Residue replacements in a minibinder against an octopus UspA domain-containing protein

The target is a UspA domain-containing protein from octopus, possibly a single domain of the full protein. The binding site is mostly helical, with adjoining loops and a short stretch of strand.

Target sequence: MAMTGEKRNVILAMDGSEHSNFALEFYKRNIYHPRDKVIAVHVPEYHKLQNSPSVITADADNLSEVFKEESGRIQKNVDTIKKRLDDAGLPDAEVKIIAGKPGEAIVHASQEEQAHLIVTGTRGLGTIRRTLVGSVSDYVLHHANVPVLICRHKSH

Starting binder, 66 residues: NSLEELRENLREFLKISPDEGKRLFKQIRNPEIMEVLIDVMYELSPEIGEEMREYAERAREKRRRQ

Folding the sequences together gives this model.
């Protein structure tokens, strides 16, 4: 069959949350094919650098500490994502860190990687508690040119 | 030394988040810290580091004429 011989490029939107982990596990258990090329996309949040003017007024010591804290937080998220990929049986999945607005970054990555599928959770990507689909997942659904699997988190 | 510690931590940050270098370039005012940023950006991408150096020189010239 053409499907069994055809390689698929799959984008997994991952933020280290329970929502994105549920999406990963659902994809691996129910959708995954051994010929899939899996690319996990992480779009970091830069809380202190984006939401504070302290960069303009900081001295070298204060600014150094901000970078150390931001790097550490981002690296912890990346390490969590890598461990979850390993535990799910995808140790060779590529992890890409992309700056910018999460929905736009995910759609752009899907175009660059010629993705056949985007997998995302419902609330782990900047989710507003009052909606069934988070703003990031909603953006991806409306702007992607390929199938989007949105995995609604239930209980584990 | 505080500038050397800054250089190391900035290097590690920009390895993870290279796109943030341009935003920092627009916001930093301290010349010593700006030099560290340009050096680190040059290490990561000589093309981007050179562009930043040229832009900073033009901005200094514009301020001197005002």
């Amino acid at each position: 069959m053409a499907m069994t011989g055809e390689k698929r490029n799959v984008i997994l939107a991952m933020d280290g949350s329970e929502h994105s982990n549920f999406a990963l596990e659902f994809y691996k258990r129910n959708i995954y094919h051994p010929r899939d090329k899996v690319i996990a996309v992480h779009v970091p949040e830069y809380h202190k650098l984006q939401n504070s003017p302290s960069v303009i007024t900081a001295d070298a010591d204060n600014l150094s500490e901000v970078f150390k804290e931001e790097s550490g937080r981002i690296q912890k998220n990346v390490d969590t994502i890598k461990k979850r990929l390993d535990d799910a049986g995808l140790p060779d999945a590529e992890v890409k860190i992309i700056a910018g607005k999460p929905g736009e970054a995910i759609v752009h990555a899907s175009q660059e990687e010629q993705a056949h599928l985007i997998v995302t959770g419902t609330r782990g990507l900047g989710t507003i508690r009052r909606t069934l689909v988070g703003s990031v997942s909603d953006y991806v659904l409306h702007h992607a040119n390929v199938p989007v699997l949105i995995c609604r988190h239930k209980s584990h | 030394n505080s500038l050397e510690e800054l250089r190391e931590n900035l290097r590690e940050f920009l390895k993870i988040s290279p796109d943030e270098g341009k935003r920092l370039f627009k916001q930093i005012r301290n010349p010593e810290i700006m030099e560290v940023l340009i050096d680190v950006m040059y290490e990561l991408s000589p093309e981007i580091g050179e562009e930043m150096r040229e832009y900073a020189e033009r901005a200094r010239e514009k301020r001197r004429r005002q």

Every structure and effect reported here comes from computational prediction, not measurement. Each mutant is built on the best design so far and compared with it. Replaced residues always belong to the binder, and the residues they contact belong to the target unless stated otherwise.

The first mutant has proline in place of Leu10 and Asp19, and arginine in place of Phe13. In helix 1, Leu10 rests on the target's Phe67, while Phe13 contacts Tyr46, Leu49, Phe67, Glu70 and Ser71. Asp19, in helix 2, meets Ala99. Together, the replacements push predicted binding sharply downward, and no reliable pose emerges. Prolines can disrupt helices and arginine brings charge to a largely nonpolar patch, so any of the three could be responsible.

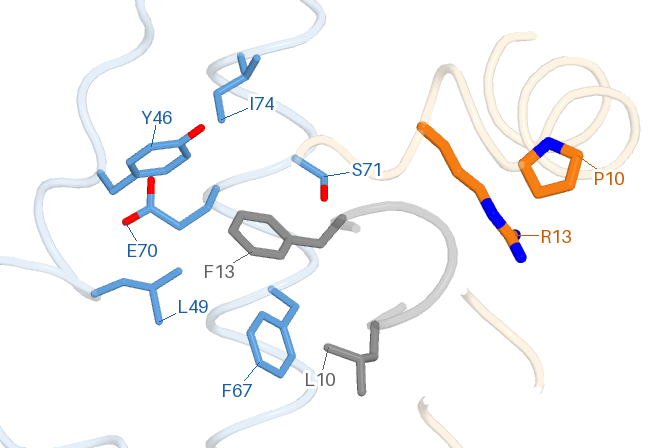
Arg13 and Pro10 are overlaid on the starting pose near target Tyr46, Leu49 and Phe67, with old side chains gray, new ones orange and target residues blue. In every panel, a dashed line is a polar contact in that particular model; the text follows the consensus of the predictions, so the two can differ.

Next comes phenylalanine in place of Glu20, a helix 2 residue lying against the target's Tyr46. In the model, this seems to help binding. Phe20 keeps that contact and adds Leu49 and Ala99, while binder Ile33 picks up target Asp59. An aromatic ring probably suits this hydrophobic surface better than a carboxylate does. The mutant becomes the best design so far.

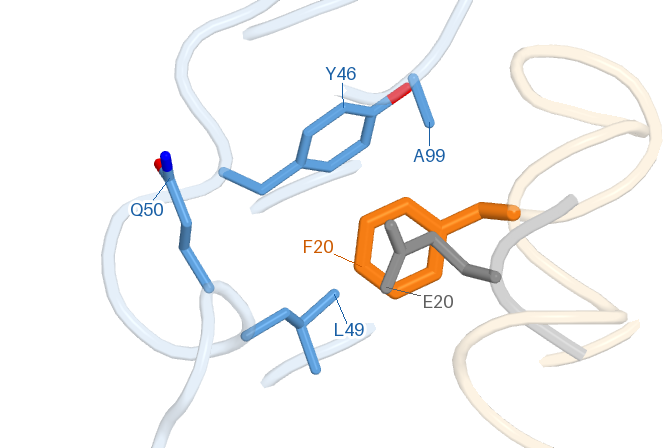
Phenylalanine replaces Glu20 beside target Tyr46, Leu49 and Ala99.

Another mutant has alanine in place of Leu6, tyrosine in place of Asn9 and serine in place of Gln27. Leu6 sits against the target's Ala60, Leu63, Ser64 and Phe67, Asn9 hydrogen-bonds to Ser64, and Gln27 only grazes the surface from a loop. With these applied, predicted binding weakens greatly, and the set is dropped. The binder cannot be placed with confidence. Losing the leucine's nonpolar bulk is one plausible cause.

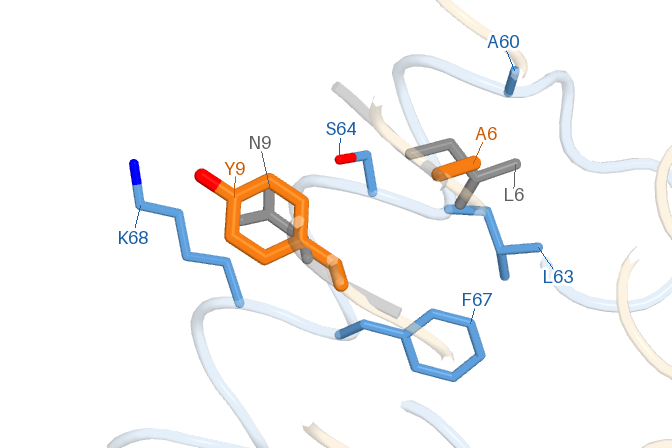
Tyrosine replaces Asn9 and alanine replaces Leu6 near target Leu63, Ser64 and Phe67.

Serine is then tried in place of Asp19, which now touches the target's Ile98 and hydrogen-bonds to the Ala99 backbone. The prediction is steady binding, and the replacement is not adopted. Ser19 keeps the hydrogen bond, although the Ile98 contact goes, as does that of binder Ile33 with Asp59. A small polar group apparently suffices without the negative charge.

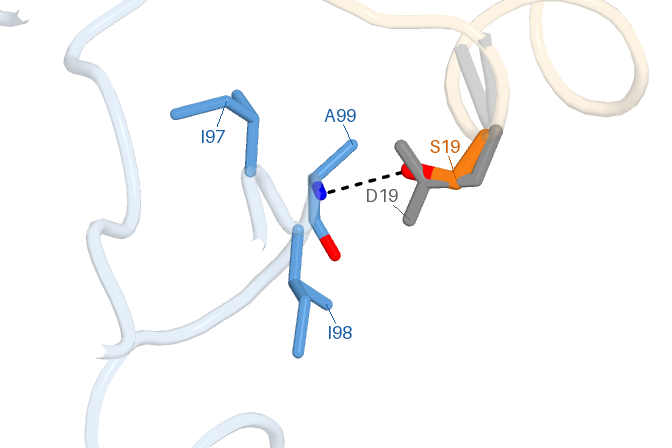
Serine replaces Asp19 beside target Ile98 and Ala99.

Tyrosine in place of Asn9 is next tested alone, where the asparagine makes two hydrogen bonds to the target's Ser64. This pushes predicted binding downward, so asparagine stays. Tyr9 leans on Ser64 and Lys68 without those bonds. Binder Glu5 and Phe13 lose backbone hydrogen bonds to Ser64 and Ser71, respectively, while Leu6 gains one to Ser64. The rigid ring may shift how helix 1 sits.

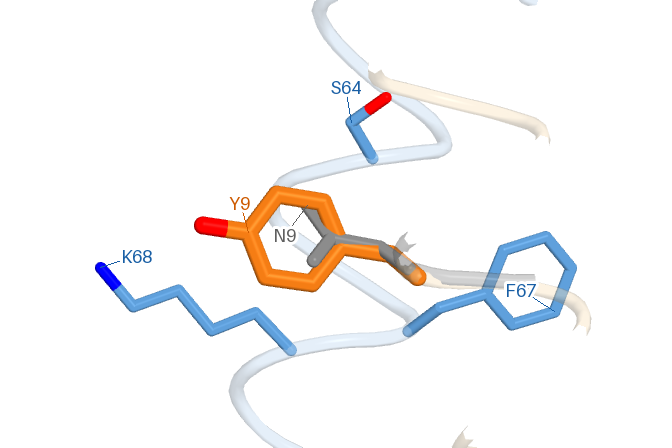
Tyrosine replaces Asn9 near target Ser64, Phe67 and Lys68.

The following mutant has threonine in place of Ile16, which lies in helix 1 against the target's Ser71, Ile74 and Gln75. The replacement seems to hurt modelled binding and is set aside. Thr16 gives up all three contacts and touches Ile97 instead. Threonine is branched like isoleucine, but is probably too small and polar to cover the patch around Ile74.

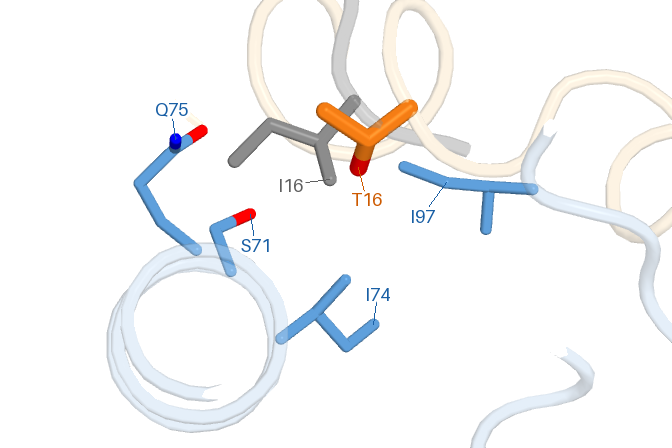
Threonine replaces Ile16 near target Ser71, Ile74, Gln75 and Ile97.

Lysine is next put in place of Ser2, which only brushes the target's Ala60 and Asp61 from the start of helix 1. Binding is expected to persist unchanged, and serine is retained. Lys2 does form a salt bridge with Asp61, but at the edge of an interface, competition from water may leave such a pair worth little.

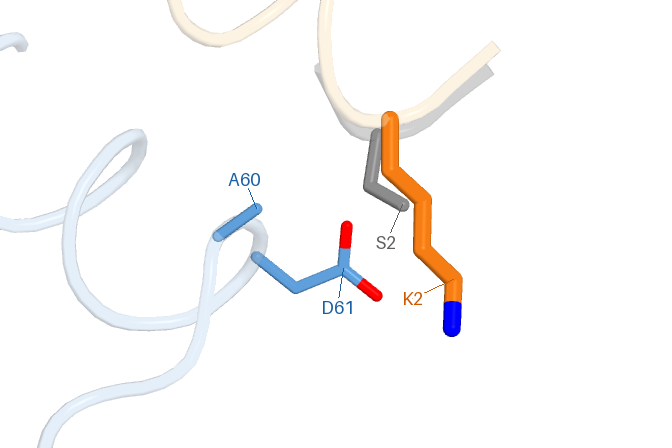
Lysine replaces Ser2 beside target Ala60 and Asp61.

One mutant combines valine in place of Ile16, histidine in place of Asp19 and alanine in place of Arg23. Ile16 covers the target's Ser71, Ile74 and Gln75, Asp19 meets Ile98 and bonds to Ala99, and Arg23 in helix 2 rests on Ala99. The model gives looser binding, and none is kept. Val16 reaches only Ile74, His19 touches Ala99 without the hydrogen bond, and Ala23 has no lasting contact. Binder Asn9 also loses its bond to the Ser64 backbone. These losses may add up, but their shares cannot be separated.

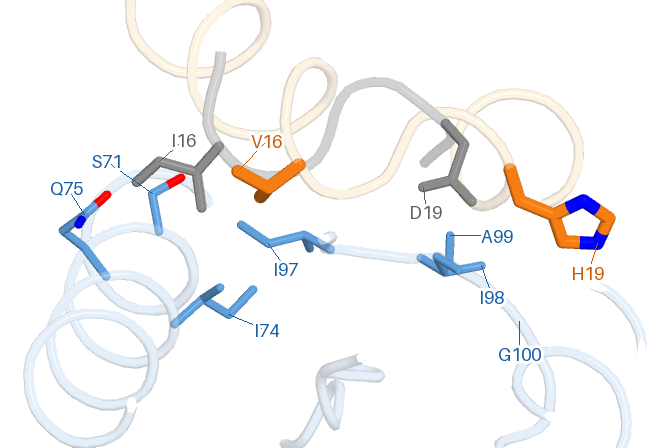
Valine replaces Ile16 and histidine replaces Asp19 near target Ile74, Ile98 and Ala99.

Lysine in place of Arg29 alters a loop residue that lies against the target's Ile56. Predicted binding hardly moves, and arginine remains. Lys29 makes the same contact, suggesting that either long, positively charged side chain serves in this pose.

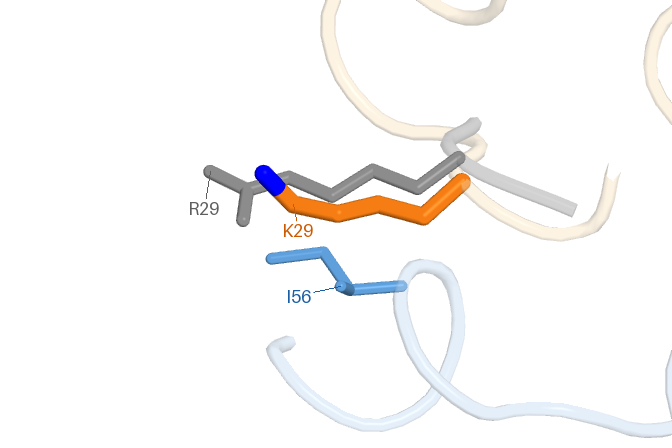
Lysine replaces Arg29 beside target Ile56.

The next mutant has asparagine in place of Ser2, tyrosine in place of Phe13 and phenylalanine in place of Gln27. Ser2 and Gln27 skim the target, whereas Phe13 sits among Tyr46, Leu49, Phe67 and Glu70 and has a backbone hydrogen bond to Ser71. The combination appears to harm computed binding and is discarded. Asn2 gains Asp61 and Phe27 gains Gln50 and Asn51, but Tyr13 loses Tyr46 and Ser71. Binder Ser17 trades Tyr46 for the Ile97 backbone, and Phe20 trades Leu49 for Ile74 and Ile97. The added hydroxyl may unsettle the aromatic cluster, although Phe27 could also cause the shift.

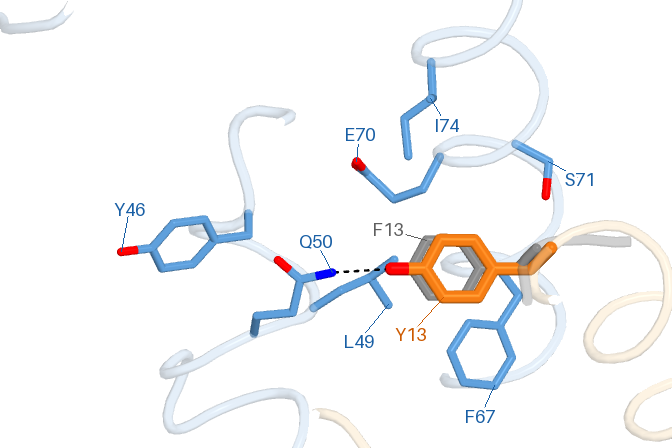
Tyrosine replaces Phe13 among target Tyr46, Leu49, Phe67 and Glu70.

Lysine in place of both Ser2 and Leu6 is then combined with leucine in place of Phe13. Ser2 is peripheral, while Leu6 and Phe13 both press on the target's Phe67 and nearby residues. Predicted binding weakens severely, with no dependable pose, and the mutant is abandoned. Since Lys2 alone has little effect, the likelier causes are the charge at position 6, the lost ring at position 13, or both.

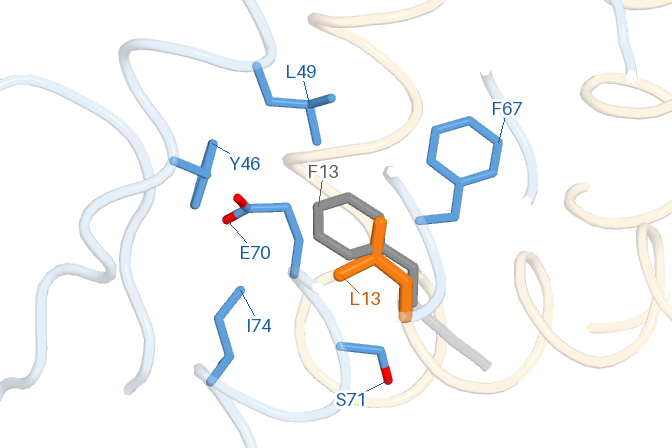
Leucine replaces Phe13 near target Tyr46, Leu49 and Phe67.

A further mutant has lysine in place of Glu8, serine in place of Asp19 and tyrosine in place of Phe20. Glu8 has no stable target contact, Asp19 touches Ile98 and bonds to Ala99, and Phe20 covers Tyr46, Leu49 and Ala99. Introducing these gives tighter predicted binding, making this the best design so far. Lys8 stays clear of the target, Ser19 keeps the hydrogen bond and Tyr20 keeps all three contacts. Binder Ser2 gains a hydrogen bond to target Asp61, and binder Glu5 no longer lies close to that like charge. Reduced repulsion may help, but no single replacement can be credited.

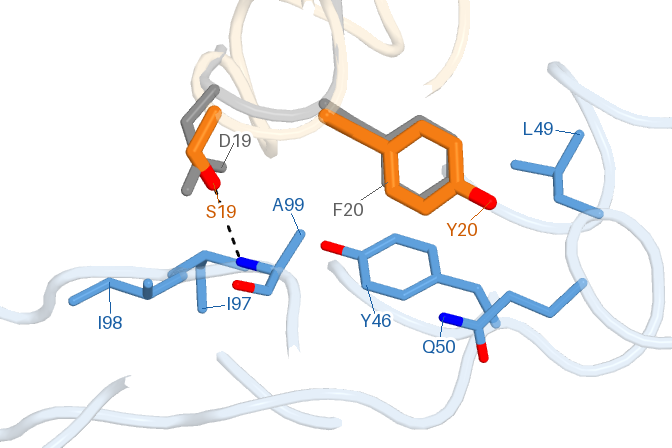
Tyrosine replaces Phe20 and serine replaces Asp19 near target Tyr46, Leu49 and Ala99.

Arginine is next tried in place of Asn9, which hydrogen-bonds to the target's Ser64. This leaves predicted binding essentially level and is not carried forward. Arg9 lies against Ser64 and Lys68, close to the latter's positive charge, and the backbone bond to Ser64 passes from binder Glu5 to Leu6. The asparagine's hydrogen bond thus seems dispensable. Unlike tyrosine, the flexible arginine leaves binder Phe13 bonded to Ser71, which may explain the difference.

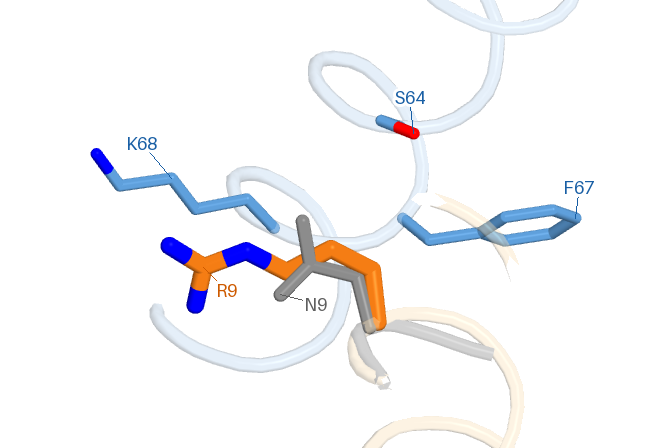
Arginine replaces Asn9 beside target Ser64 and Lys68.

Another mutant carries aspartate in place of Glu5, valine in place of Leu6 and phenylalanine in place of Ser19. Glu5 has a backbone hydrogen bond to the target's Ser64, Leu6 contacts Ala60, Leu63, Ser64 and Phe67, and Ser19 bonds to Ala99. The set seems to hurt modelled binding badly and is rejected. Asp5 keeps its bond, but Val6 falls short of Leu63 and Phe67, and Phe19 touches Ala99 without bonding. The lost hydrophobic packing at position 6 is a likely contributor.

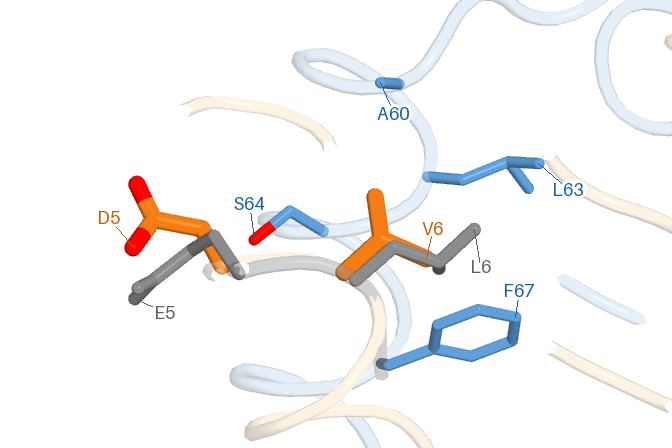
Valine replaces Leu6 and aspartate replaces Glu5 near target Ala60, Leu63, Ser64 and Phe67.

Tyrosine in place of Arg23 and Arg63 then accompanies arginine in place of Ile28. Arg23 now only grazes the target's Gly100, the loop residue Ile28 brushes target Leu63, and binder Arg63 in helix 4 has no stable contact. With these applied, contact with the target is predicted to strengthen, giving a new best design so far. Tyr23 lies on Ala99 and Gly100, while Arg28 and Tyr63 make no lasting contact. Binder Leu6 loses Ala60 and binder Ile33 loses Leu63. A flat ring may suit the two small target residues, though indirect effects of the other replacements are possible.

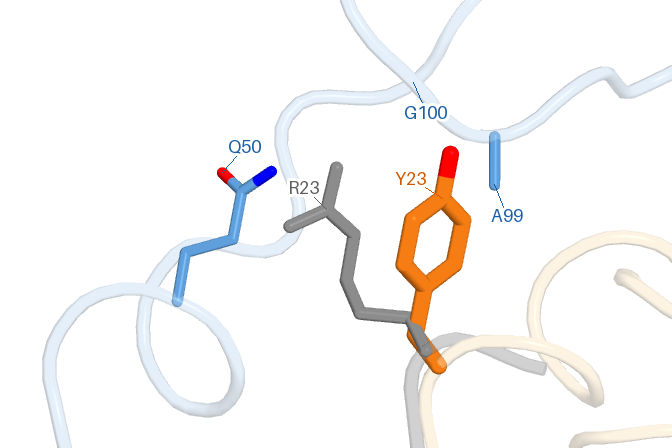
Tyrosine replaces Arg23 near target Gln50, Ala99 and Gly100.

Glutamate is then put in place of Tyr23, which covers the target's Ala99 and Gly100. The model shows looser binding, so tyrosine stays. Glu23 makes no steady contact, supporting the inference that the ring contributes and that a carboxylate finds no partner here.

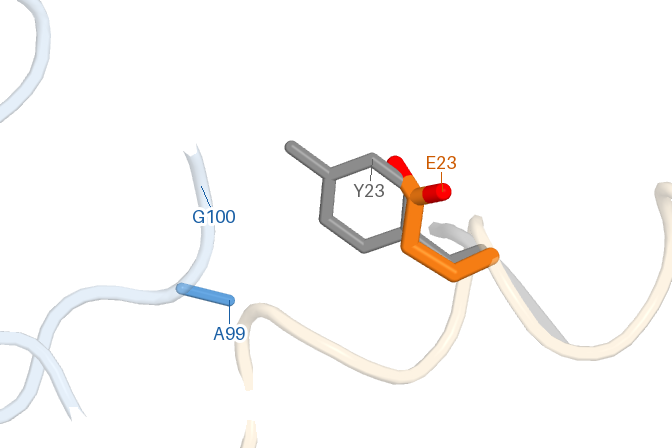
Glutamate replaces Tyr23 near target Ala99 and Gly100.

The next mutant has methionine in place of Ile16, leucine in place of Tyr23 and histidine in place of Arg29. Ile16 contacts the target's Ser71 and Ile74, Tyr23 covers Ala99 and Gly100, and Arg29 now hydrogen-bonds twice to Thr57 and rests on Leu63. These push predicted binding steeply downward and are not kept. Met16 retains both contacts and adds Gln75, but Leu23 merely grazes Gln50 and His29 merely grazes Leu63. The losses at positions 23 and 29 are the more likely causes.

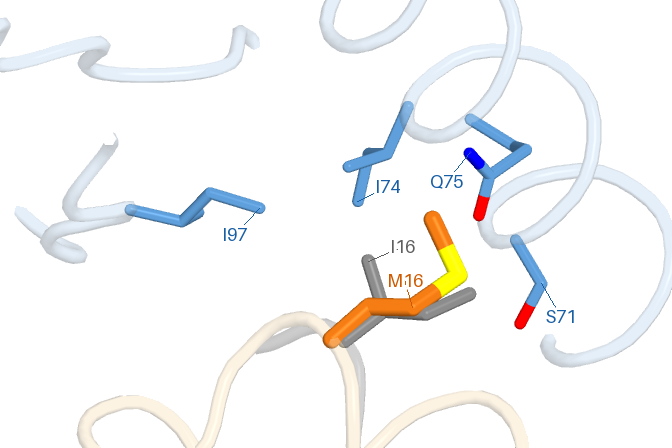
Methionine replaces Ile16 near target Ser71, Ile74 and Gln75.

The best design overall carries Lys8, Ser19, Tyr20, Tyr23, Arg28 and Tyr63. It has a confidently modelled interface and is predicted to bind far better than the starting design.

Final binder: NSLEELRKNLREFLKISPSYGKYLFKQRRNPEIMEVLIDVMYELSPEIGEEMREYAERAREKYRRQ

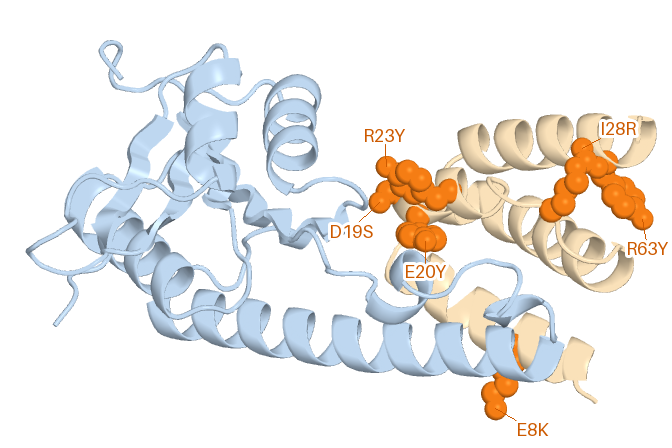
The final complex shows the target in pale blue and the binder in pale orange, with side chains that differ from the start as orange spheres.

For this target, the predictions favor a hydrophobic core of binder Leu6, Leu10, Phe13 and Leu24 around target Phe67, with Ile16 against target Ile74. They favor an aromatic ring at binder position 20, over target Tyr46, Leu49 and Ala99, and tyrosine at position 23, over Ala99 and Gly100. Around that core, binder position 19 suits a small polar residue that bonds to the Ala99 backbone, position 9 accepts asparagine or arginine beside Ser64, and position 29 suits a long basic side chain near Thr57. Binder Ser17 adds a hydrogen bond to target Tyr46.

The predictions disfavor tyrosine at binder position 9, threonine at 16 and glutamate at 20 or 23, and they show no gain from a salt bridge at position 2. Every mutant that alters Leu6 or Phe13 fares worse, as does the one with helix prolines, so these changes are best avoided, although each is tested only alongside others.